# Designing a minibinder for a DUF3224 protein

The target is a DUF3224 domain-containing protein from Burkholderiales.

Target sequence: MNEQLVVVRTMLNWVEQTLSEFGDGRKMTSAVVTYQYEGGFDAVSSVTYSLVYLTPSRALFSGFETTTVASGGLQGALVLRHDGVFENGVATIEAGVVADACSGAFAGLDAAARIEADAGNPMKSTLIIDTRRA

Starting binder: SEPEVIPSGAFLAYLIGPYVEKEDIDILVAYLEENPEEAKTLFELMLEGDAEEIREYLDELLEEAKKEEEEKQ

Folding the sequences together gives this model.
């Protein structure tokens, strides 16, 4: 049917560690970020990122967000891949469903995913999953 | 010994960018990376979503950050 799932993601926690310094202010870090999902289903997710800082305000990052869902009539694991850029005060994240890592209700999910920033609060974002490609 | 929150410069820049001038971002990010309790207070203000309070708090932090930079020189 109409297979659009929409959840609001609120950042709960942010823990980051420096892994390497490159000797000129550039560095590589790792981070674990957790979110509360509310909406189409409720869950707590975890994102693990690797980040490369080119300046204090410019970085590339990538990682995987994992969510175990048991609400809203849905049960299973949802895995998303993130690729992102922080540049010129703007963060851009491309998200994709990692179908072969999903399970239960999300097993083999052939879907598009996107993350949209909230206009009024940078700690919030909206995840939209379209199980039928438009 | 307790877990330590390590602020992300890029995430901090993303969070504060809508509220401050571009030329002030780097000094604020550096300050917040060294002052995690103030970064936590900023997170709490942002969860409430009151842009005026956030802007006022960042103006206070910017003043503190500039004083710290002057003391280093």
């Amino acid at each position: 049917m109409n297979e659009q799932l929409v959840v609001v993601r609120t950042m709960l926690n942010w823990v980051e560690q420096t892994l390497s310094e490159f000797g000129d202010g550039r560095k590589m870090t790792s981070a674990v970020v957790t979110y509360q999902y509310e909406g189409g289903f409720d869950a707590v997710s975890s994102v693990t990122y690797s980040l490369v800082y080119l300046t204090p305000s410019r970085a590339l990052f990538s990682g995987f967000e994992t969510t175990t869902v048991a609400s809203g009539g849905l049960q299973g694991a949802l895995v998303l891949r993130h690729d992102g850029v922080f540049e010129n005060g703007v963060a851009t994240i491309e998200a994709g469903v990692v179908a072969d890592a999903c399970s239960g209700a999300f097993a083999g999910l052939d879907a598009a995913a996107r993350i949209e920033a909230d206009a009024g609060n940078p700690m919030k974002s909206t995840l939209i999953i379209d199980t039928r490609r438009a | 010994s307790e877990p330590e929150v390590i602020p992300s410069g890029a995430f901090l820049a993303y969070l504060i960018g809508p509220y401050v001038e571009k030329e002030d971002i780097d000094i604020l990010v550096a300050y917040l990376e060294e002052n995690p309790e103030e970064a936590k207070t900023l997170f709490e203000l942002m969860l409430e979503g009151d842009a005026e309070e956030i802007r006022e708090y960042l103006d206070e932090l910017l003043e503190e950050a500039k004083k710290e930079e002057e003391e280093k020189q």

Every structure here is a computed model, and every effect on binding is an estimate that no experiment has checked.

## The faces of the binder's helices

What happens if the starting binder takes four mutations at once, L12W/Y14V/I25S/F43R? The variant scores below the start, which remains the template, the design on which the next round builds. Neither can be placed reliably on the target, so there are no contacts to compare. Putting serine and arginine in place of hydrophobic residues in helices 2 and 3 may disturb the binder's own packing, but the size changes in helix 1 could matter just as much.

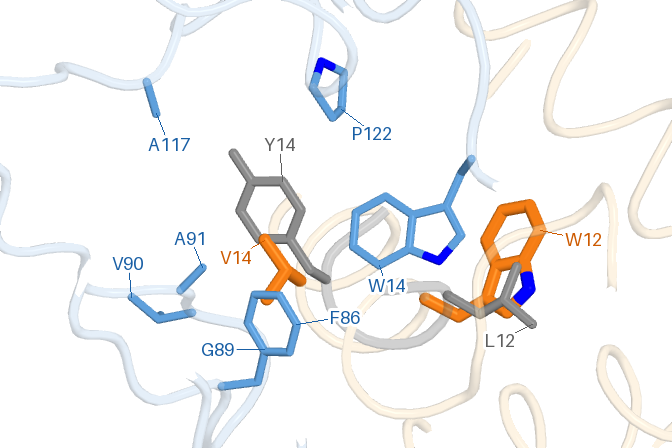
Binder mutations Y14V and L12W, with old side chains in gray, new ones in orange, and target residues including W14, F86 and P122 in blue. Throughout, dashed lines are the polar contacts of just the one model drawn; a bond that most other predictions lack is treated as absent in the text.

Does a single polar substitution in helix 3, L47Q, make a difference? Predicted affinity stays about level, and the template keeps its leucine. With the binder's placement uncertain before and after, we cannot tell what either side chain would touch.

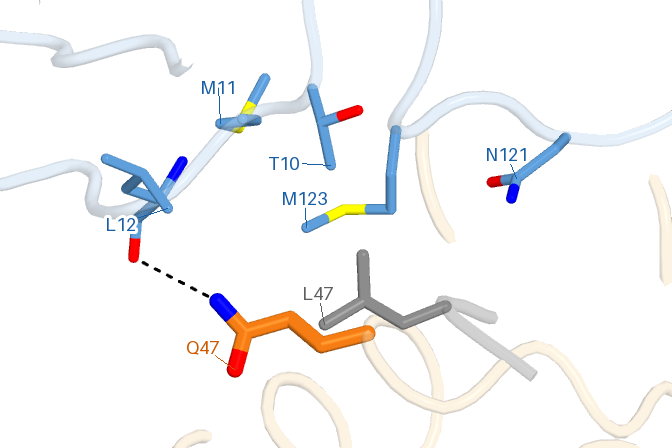
Binder mutation L47Q, shown with target T10, M11, L12, N121 and M123.

How about G9P/Y14D/Y19R/E33Y, which spans helix 1, the following loop and helix 2? This variant is predicted to bind more weakly and is dropped. Proline restricts a backbone that glycine leaves free, and two aromatic rings give way to charges. Any of these could be costly, though there is still no trustworthy complex to inspect.

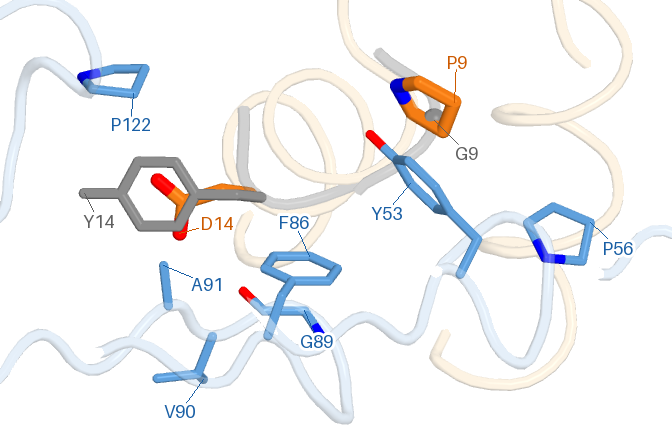
Binder mutations Y14D and G9P, with target residues including Y53, F86 and P122.

Suppose helix 3 trades a ring for a branched side chain, with F43I: what then? The design scores about the same as the template, so F43 stays. Both residues are hydrophobic, but a tie between two designs with no settled binding mode says little about what an interface would need here.

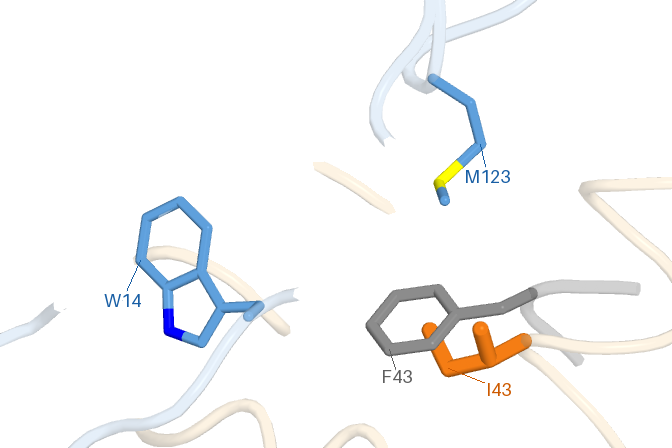
Binder mutation F43I beside target W14 and M123.

What would you expect from K72R, at the end of helix 4? The prediction hardly moves, and the mutation is left behind. Arginine preserves lysine's positive charge, and the binder's position on the target remains unresolved.

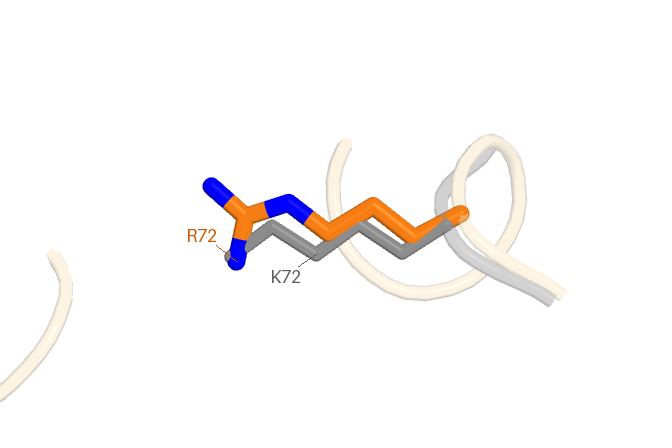
Binder mutation K72R, with the old binder laid onto the new pose and no target residue near enough to draw.

Where does I6L/E33H/F43P/L47F take us? By the model, this binder is less likely to bind, and the template stands. Again there are no dependable contacts to explain the result. Proline at position 43 is one suspect, since it lacks the backbone NH that a helix uses for hydrogen bonding, but three other mutations accompany it.

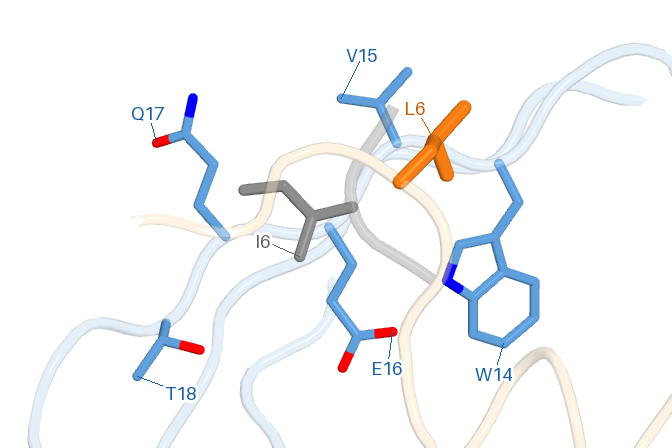
Binder mutation I6L alongside target W14, V15, E16, Q17 and T18.

And if a charge in helix 3 is reversed, with E44R? Predicted affinity rises, and this design becomes the template. The binder now has a defined position on the target, yet R44 itself makes no lasting contact there. The benefit may be indirect, perhaps through overall charge or interactions within the binder; the contacts do not explain it.

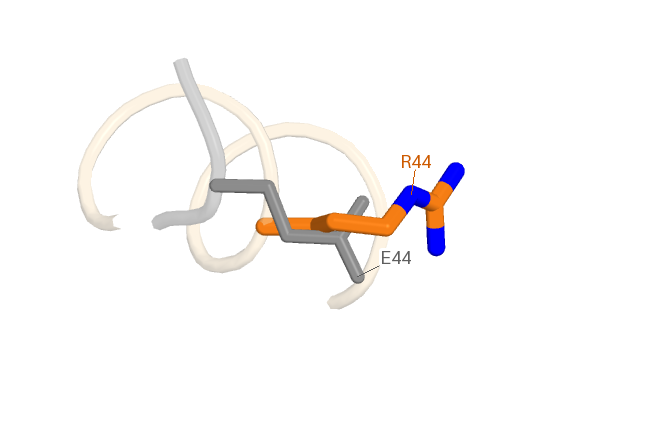
Binder mutation E44R, with no target residue close enough to be drawn.

## Around the start of helix 1

What does S8G do, removing a side chain from the loop just before helix 1? Predicted affinity rises sharply, and G8 joins R44 in the template. The old serine rests against target E16 and hydrogen-bonds to target K27 and Y53. Glycine gives up those interactions and forms a hydrogen bond from its backbone to target E16.

Its neighbors gain too: binder I6 now pairs backbone to backbone with target E16, and the backbone of binder G9 bonds to target Y53. A likely reading is that glycine's small size and flexibility let the loop lie along the target's strand while helix 1 settles against that tyrosine. A side chain can make hydrogen bonds and still stand in the way of a better arrangement.

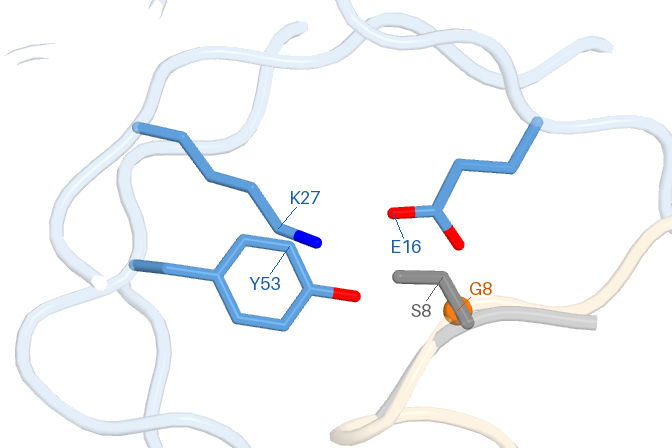
Binder mutation S8G with target E16, K27 and Y53.

How does the start of helix 1 respond to A10H? The variant scores far below the template and is discarded. Binder A10 tucks against target Y53 and F86, with its backbone hydrogen-bonded to the tyrosine. With histidine, the model no longer finds a convincing placement. The space by these two rings probably suits a methyl group and cannot take a larger, more polar side chain.

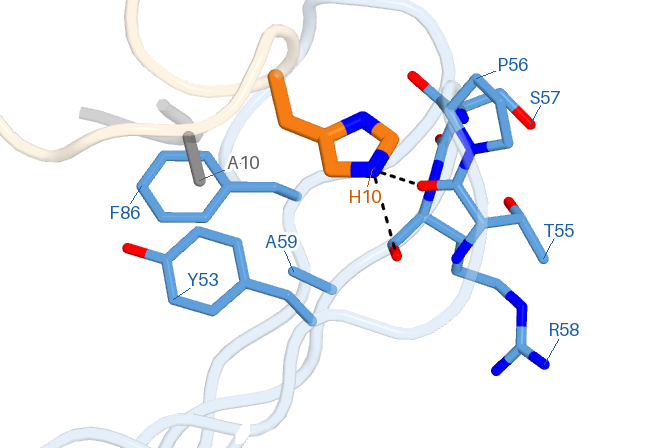
Binder mutation A10H among target residues including Y53, P56, A59 and F86.

Over in helix 3, what comes of E48G? The predicted binding is essentially unchanged, and the template keeps E48. Neither glutamate nor glycine holds a contact with the target here, which fits a position outside the interface.

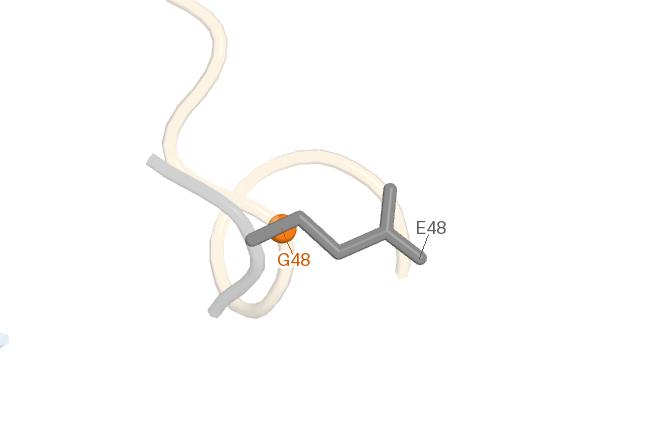
Binder mutation E48G, with no target residue within drawing distance.

Which way does V5I/G9N/Y19T/L47F move the prediction? Predicted affinity falls steeply, so none of the four is kept. In the template, V5 grazes target W14, the G9 backbone bonds to target Y53, Y19 bonds to the backbone of target G120, and L47 leans on target M123. The variant has no reliable placement at all. Asparagine may crowd position 9, and threonine is much shorter than the tyrosine it replaces, but this round cannot separate their effects.

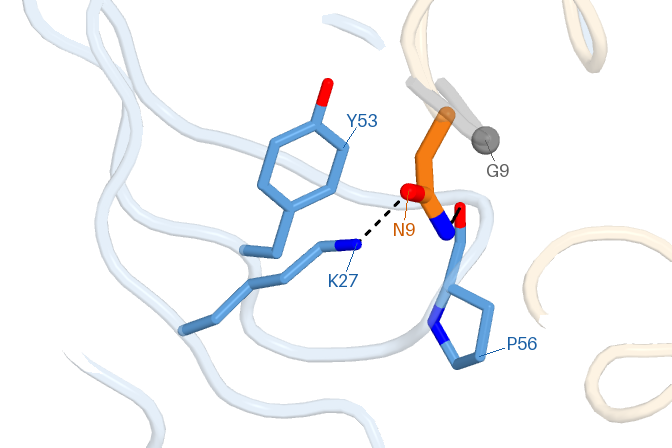
Binder mutation G9N near target K27, Y53 and P56.

What about E4Y/G9M/G17Y/F43K, which reaches from the opening loop to helix 3? It is predicted to bind much more weakly, and the template is retained. Here we can see the exchange. Binder Y17 lies against target G89 and V90, where glycine only skimmed the former. Binder K43 touches target W14 and hydrogen-bonds to its backbone and to target N13, replacing the packing of F43 against target L12, N13 and M123.

Meanwhile, binder M9 merely brushes target Y53, without glycine's hydrogen bond. Position 4 and binder I6 both lose their backbone bonds to target W14 and their contact with target V15, and I6 also lets go of target E16. The new contacts apparently cannot make up for the loop leaving the strand, though no single mutation can be blamed.

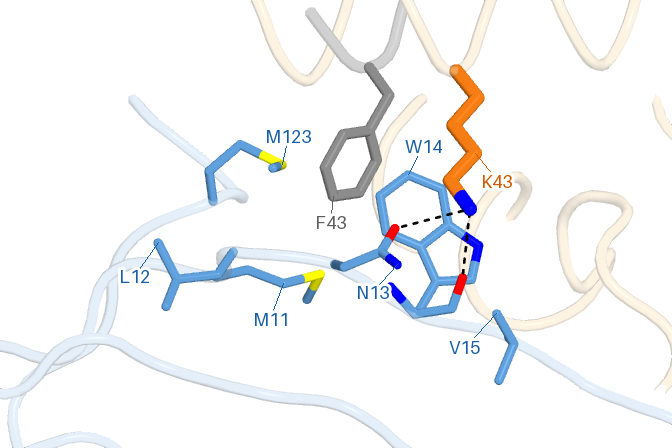
Binder mutation F43K with target residues including L12, N13, W14 and M123.

## The patch around target P122 and M123

How does the binder fare with L15M/Y19F/D26E/E48G? It scores above the template and replaces it, carrying all four mutations forward. In helix 1, L15 touches target P122, whereas M15 meets target M123. In the next loop, F19 lacks tyrosine's hydroxyl, gives up the bond to the backbone of target G120 and lies against target P122. In helix 2, E26 has no stable contact, where D26 bonds to target S57. Position 48 stays clear of the target, and binder E4 loses its backbone bond to target W14.

So the prediction improves even as hydrogen bonds disappear. Better nonpolar packing is a plausible reason, since aromatic rings sit well on proline and methionine adapts to uneven surfaces. E48G made little difference alone, but the other three are not tested separately.

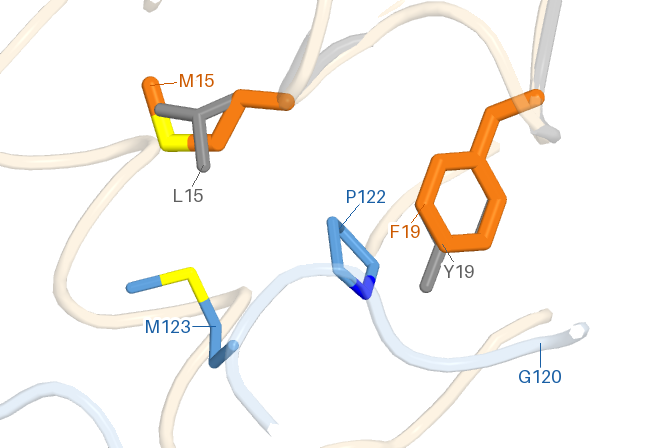
Binder mutations L15M and Y19F with target G120, P122 and M123.

Does adding a methyl group late in helix 1, through G17A, change anything? The two designs score about alike, and G17 stays. Alanine makes fuller contact with target G89, which glycine only grazes, but that small addition seems to count for little.

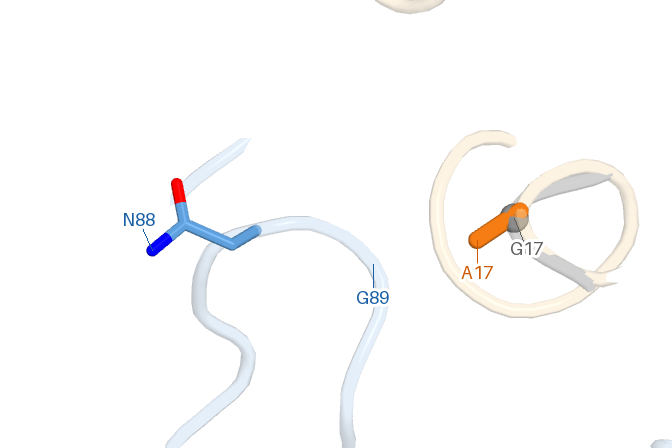
Binder mutation G17A next to target N88 and G89.

What does L47Q do on the present template? Predicted affinity again holds roughly steady, and leucine is kept. Binder L47 sits against target M123, while glutamine only brushes target M11, L12 and M123; elsewhere, binder K22 picks up a contact with target N88. Either that gain offsets the loss, or position 47 contributes little to begin with.

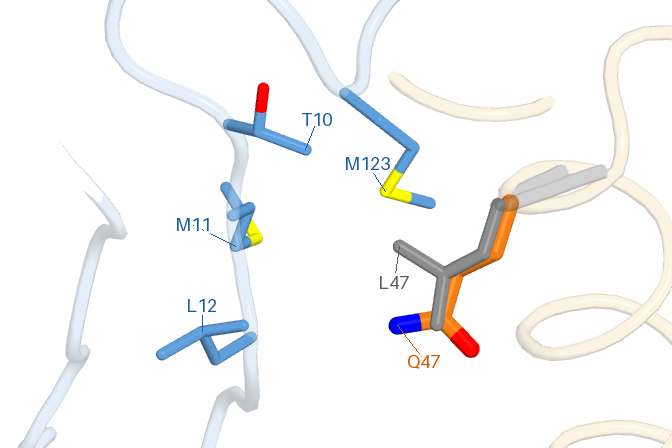
Binder mutation L47Q with target T10, M11, L12 and M123.

## The target's strands and the residues facing them

What follows from E4V/G9F/F19W/F43Y? The model makes this variant far less likely to bind, and it is set aside. In the template, E4 touches target V15, G9 bonds to target Y53, F19 covers target P122, and F43 nestles among target M11, L12, N13 and M123. After the mutations, no clear binding mode remains. Every replacement of G9 so far belongs to a losing design, which suggests little room there, although each comes with other changes. The larger ring at 19 or the added hydroxyl at 43 could also contribute.

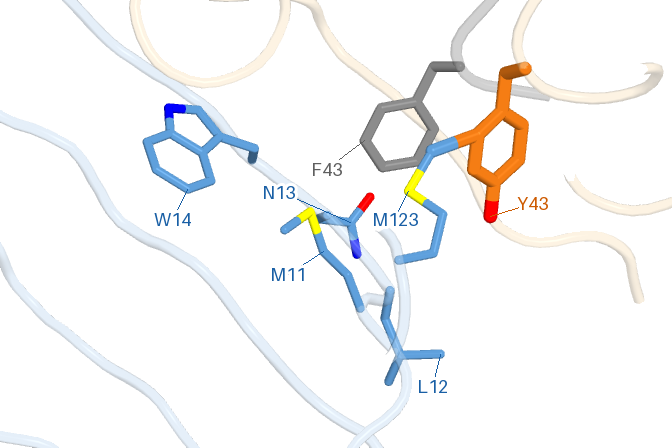
Binder mutation F43Y with target M11, L12, N13, W14 and M123.

How would you judge I6H/A10N/Y14L/M15L? Predicted affinity falls a long way, leaving the template as it is. Binder I6 pairs with the backbone of target W14 and E16 and rests on target V15, A10 fits against target Y53 and F86, and M15 meets target M123. Binder Y14 spreads across target F86, V90, A91 and P122 and hydrogen-bonds to that proline's backbone.

The variant cannot be placed with confidence. Leucine has neither tyrosine's broad ring nor its hydroxyl, and asparagine may be too large at position 10, as histidine seems to be. How the loss divides among the four is unknown.

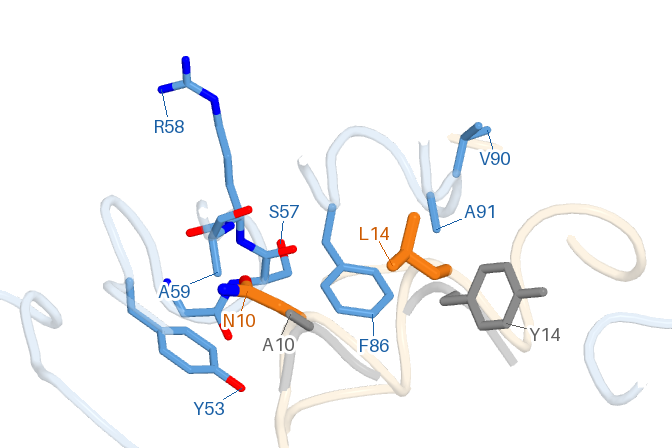
Binder mutations Y14L and A10N, with the variant laid onto the earlier design's pose, beside target residues including Y53, F86, V90 and A91.

Does shortening an acidic side chain near the N-terminus, with E2D, matter? The variant scores about level with the template and is not adopted. The charge is preserved, and neither residue keeps in touch with the target.

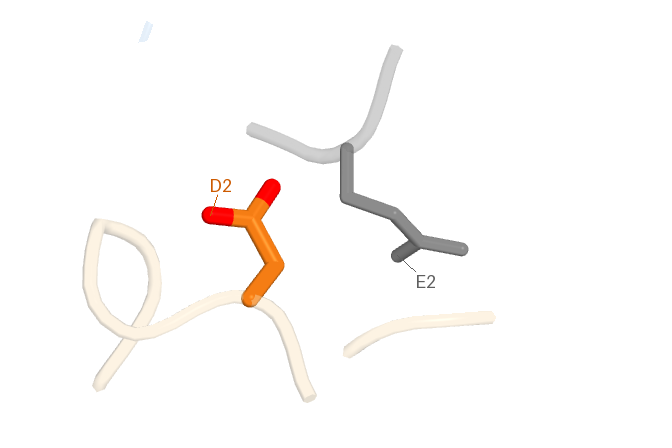
Binder mutation E2D, with the old binder laid onto the new pose and no target residue close enough to show.

## The whole interface

The best design carries S8G/L15M/Y19F/D26E/E44R/E48G. It scores far above the start, and its interface is modeled with confidence.

Final binder: SEPEVIPGGAFLAYMIGPFVEKEDIEILVAYLEENPEEAKTLFRLMLGGDAEEIREYLDELLEEAKKEEEEKQ

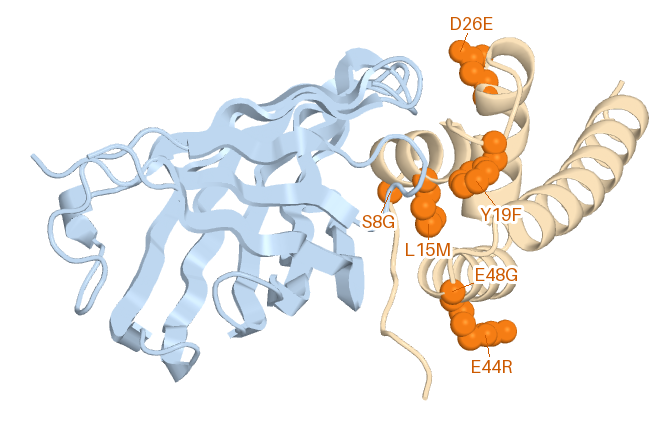
The final complex, with the target in pale blue, the binder in pale orange, and side chains that differ from the start as orange spheres.

What, then, does this target want from a binder? The predictions favor a loop that runs along the target strand at W14, V15 and E16, with binder I6 pairing through its backbone and both I6 and E4 resting on target V15. They then favor very small residues: G8 to bond with target E16, and G9 and A10 to bring their backbones to target Y53. Single mutations support this at positions 8 and 10, while the case for G9 rests on combined ones.

Beyond that, the favored surface is largely aromatic and nonpolar. Binder Y14 bridges target F86, V90, A91 and P122; F11 covers target M11, W14 and M123; and F43 lies against target M11, L12, N13 and M123. Binder M15, P18, F19, M46 and L47 complete the packing around target P122 and M123, although position 47 tolerates glutamine, and F11, P18 and M46 are never varied. Arginine is preferred to glutamate at 44, for reasons the contacts leave open.

The predictions argue against adding bulk at positions 8 to 10 and, less directly, against removing the ring at 14 or putting a charge or proline at 43. They also give no support to gaining side-chain contacts at the cost of the backbone pairing with the target's strand.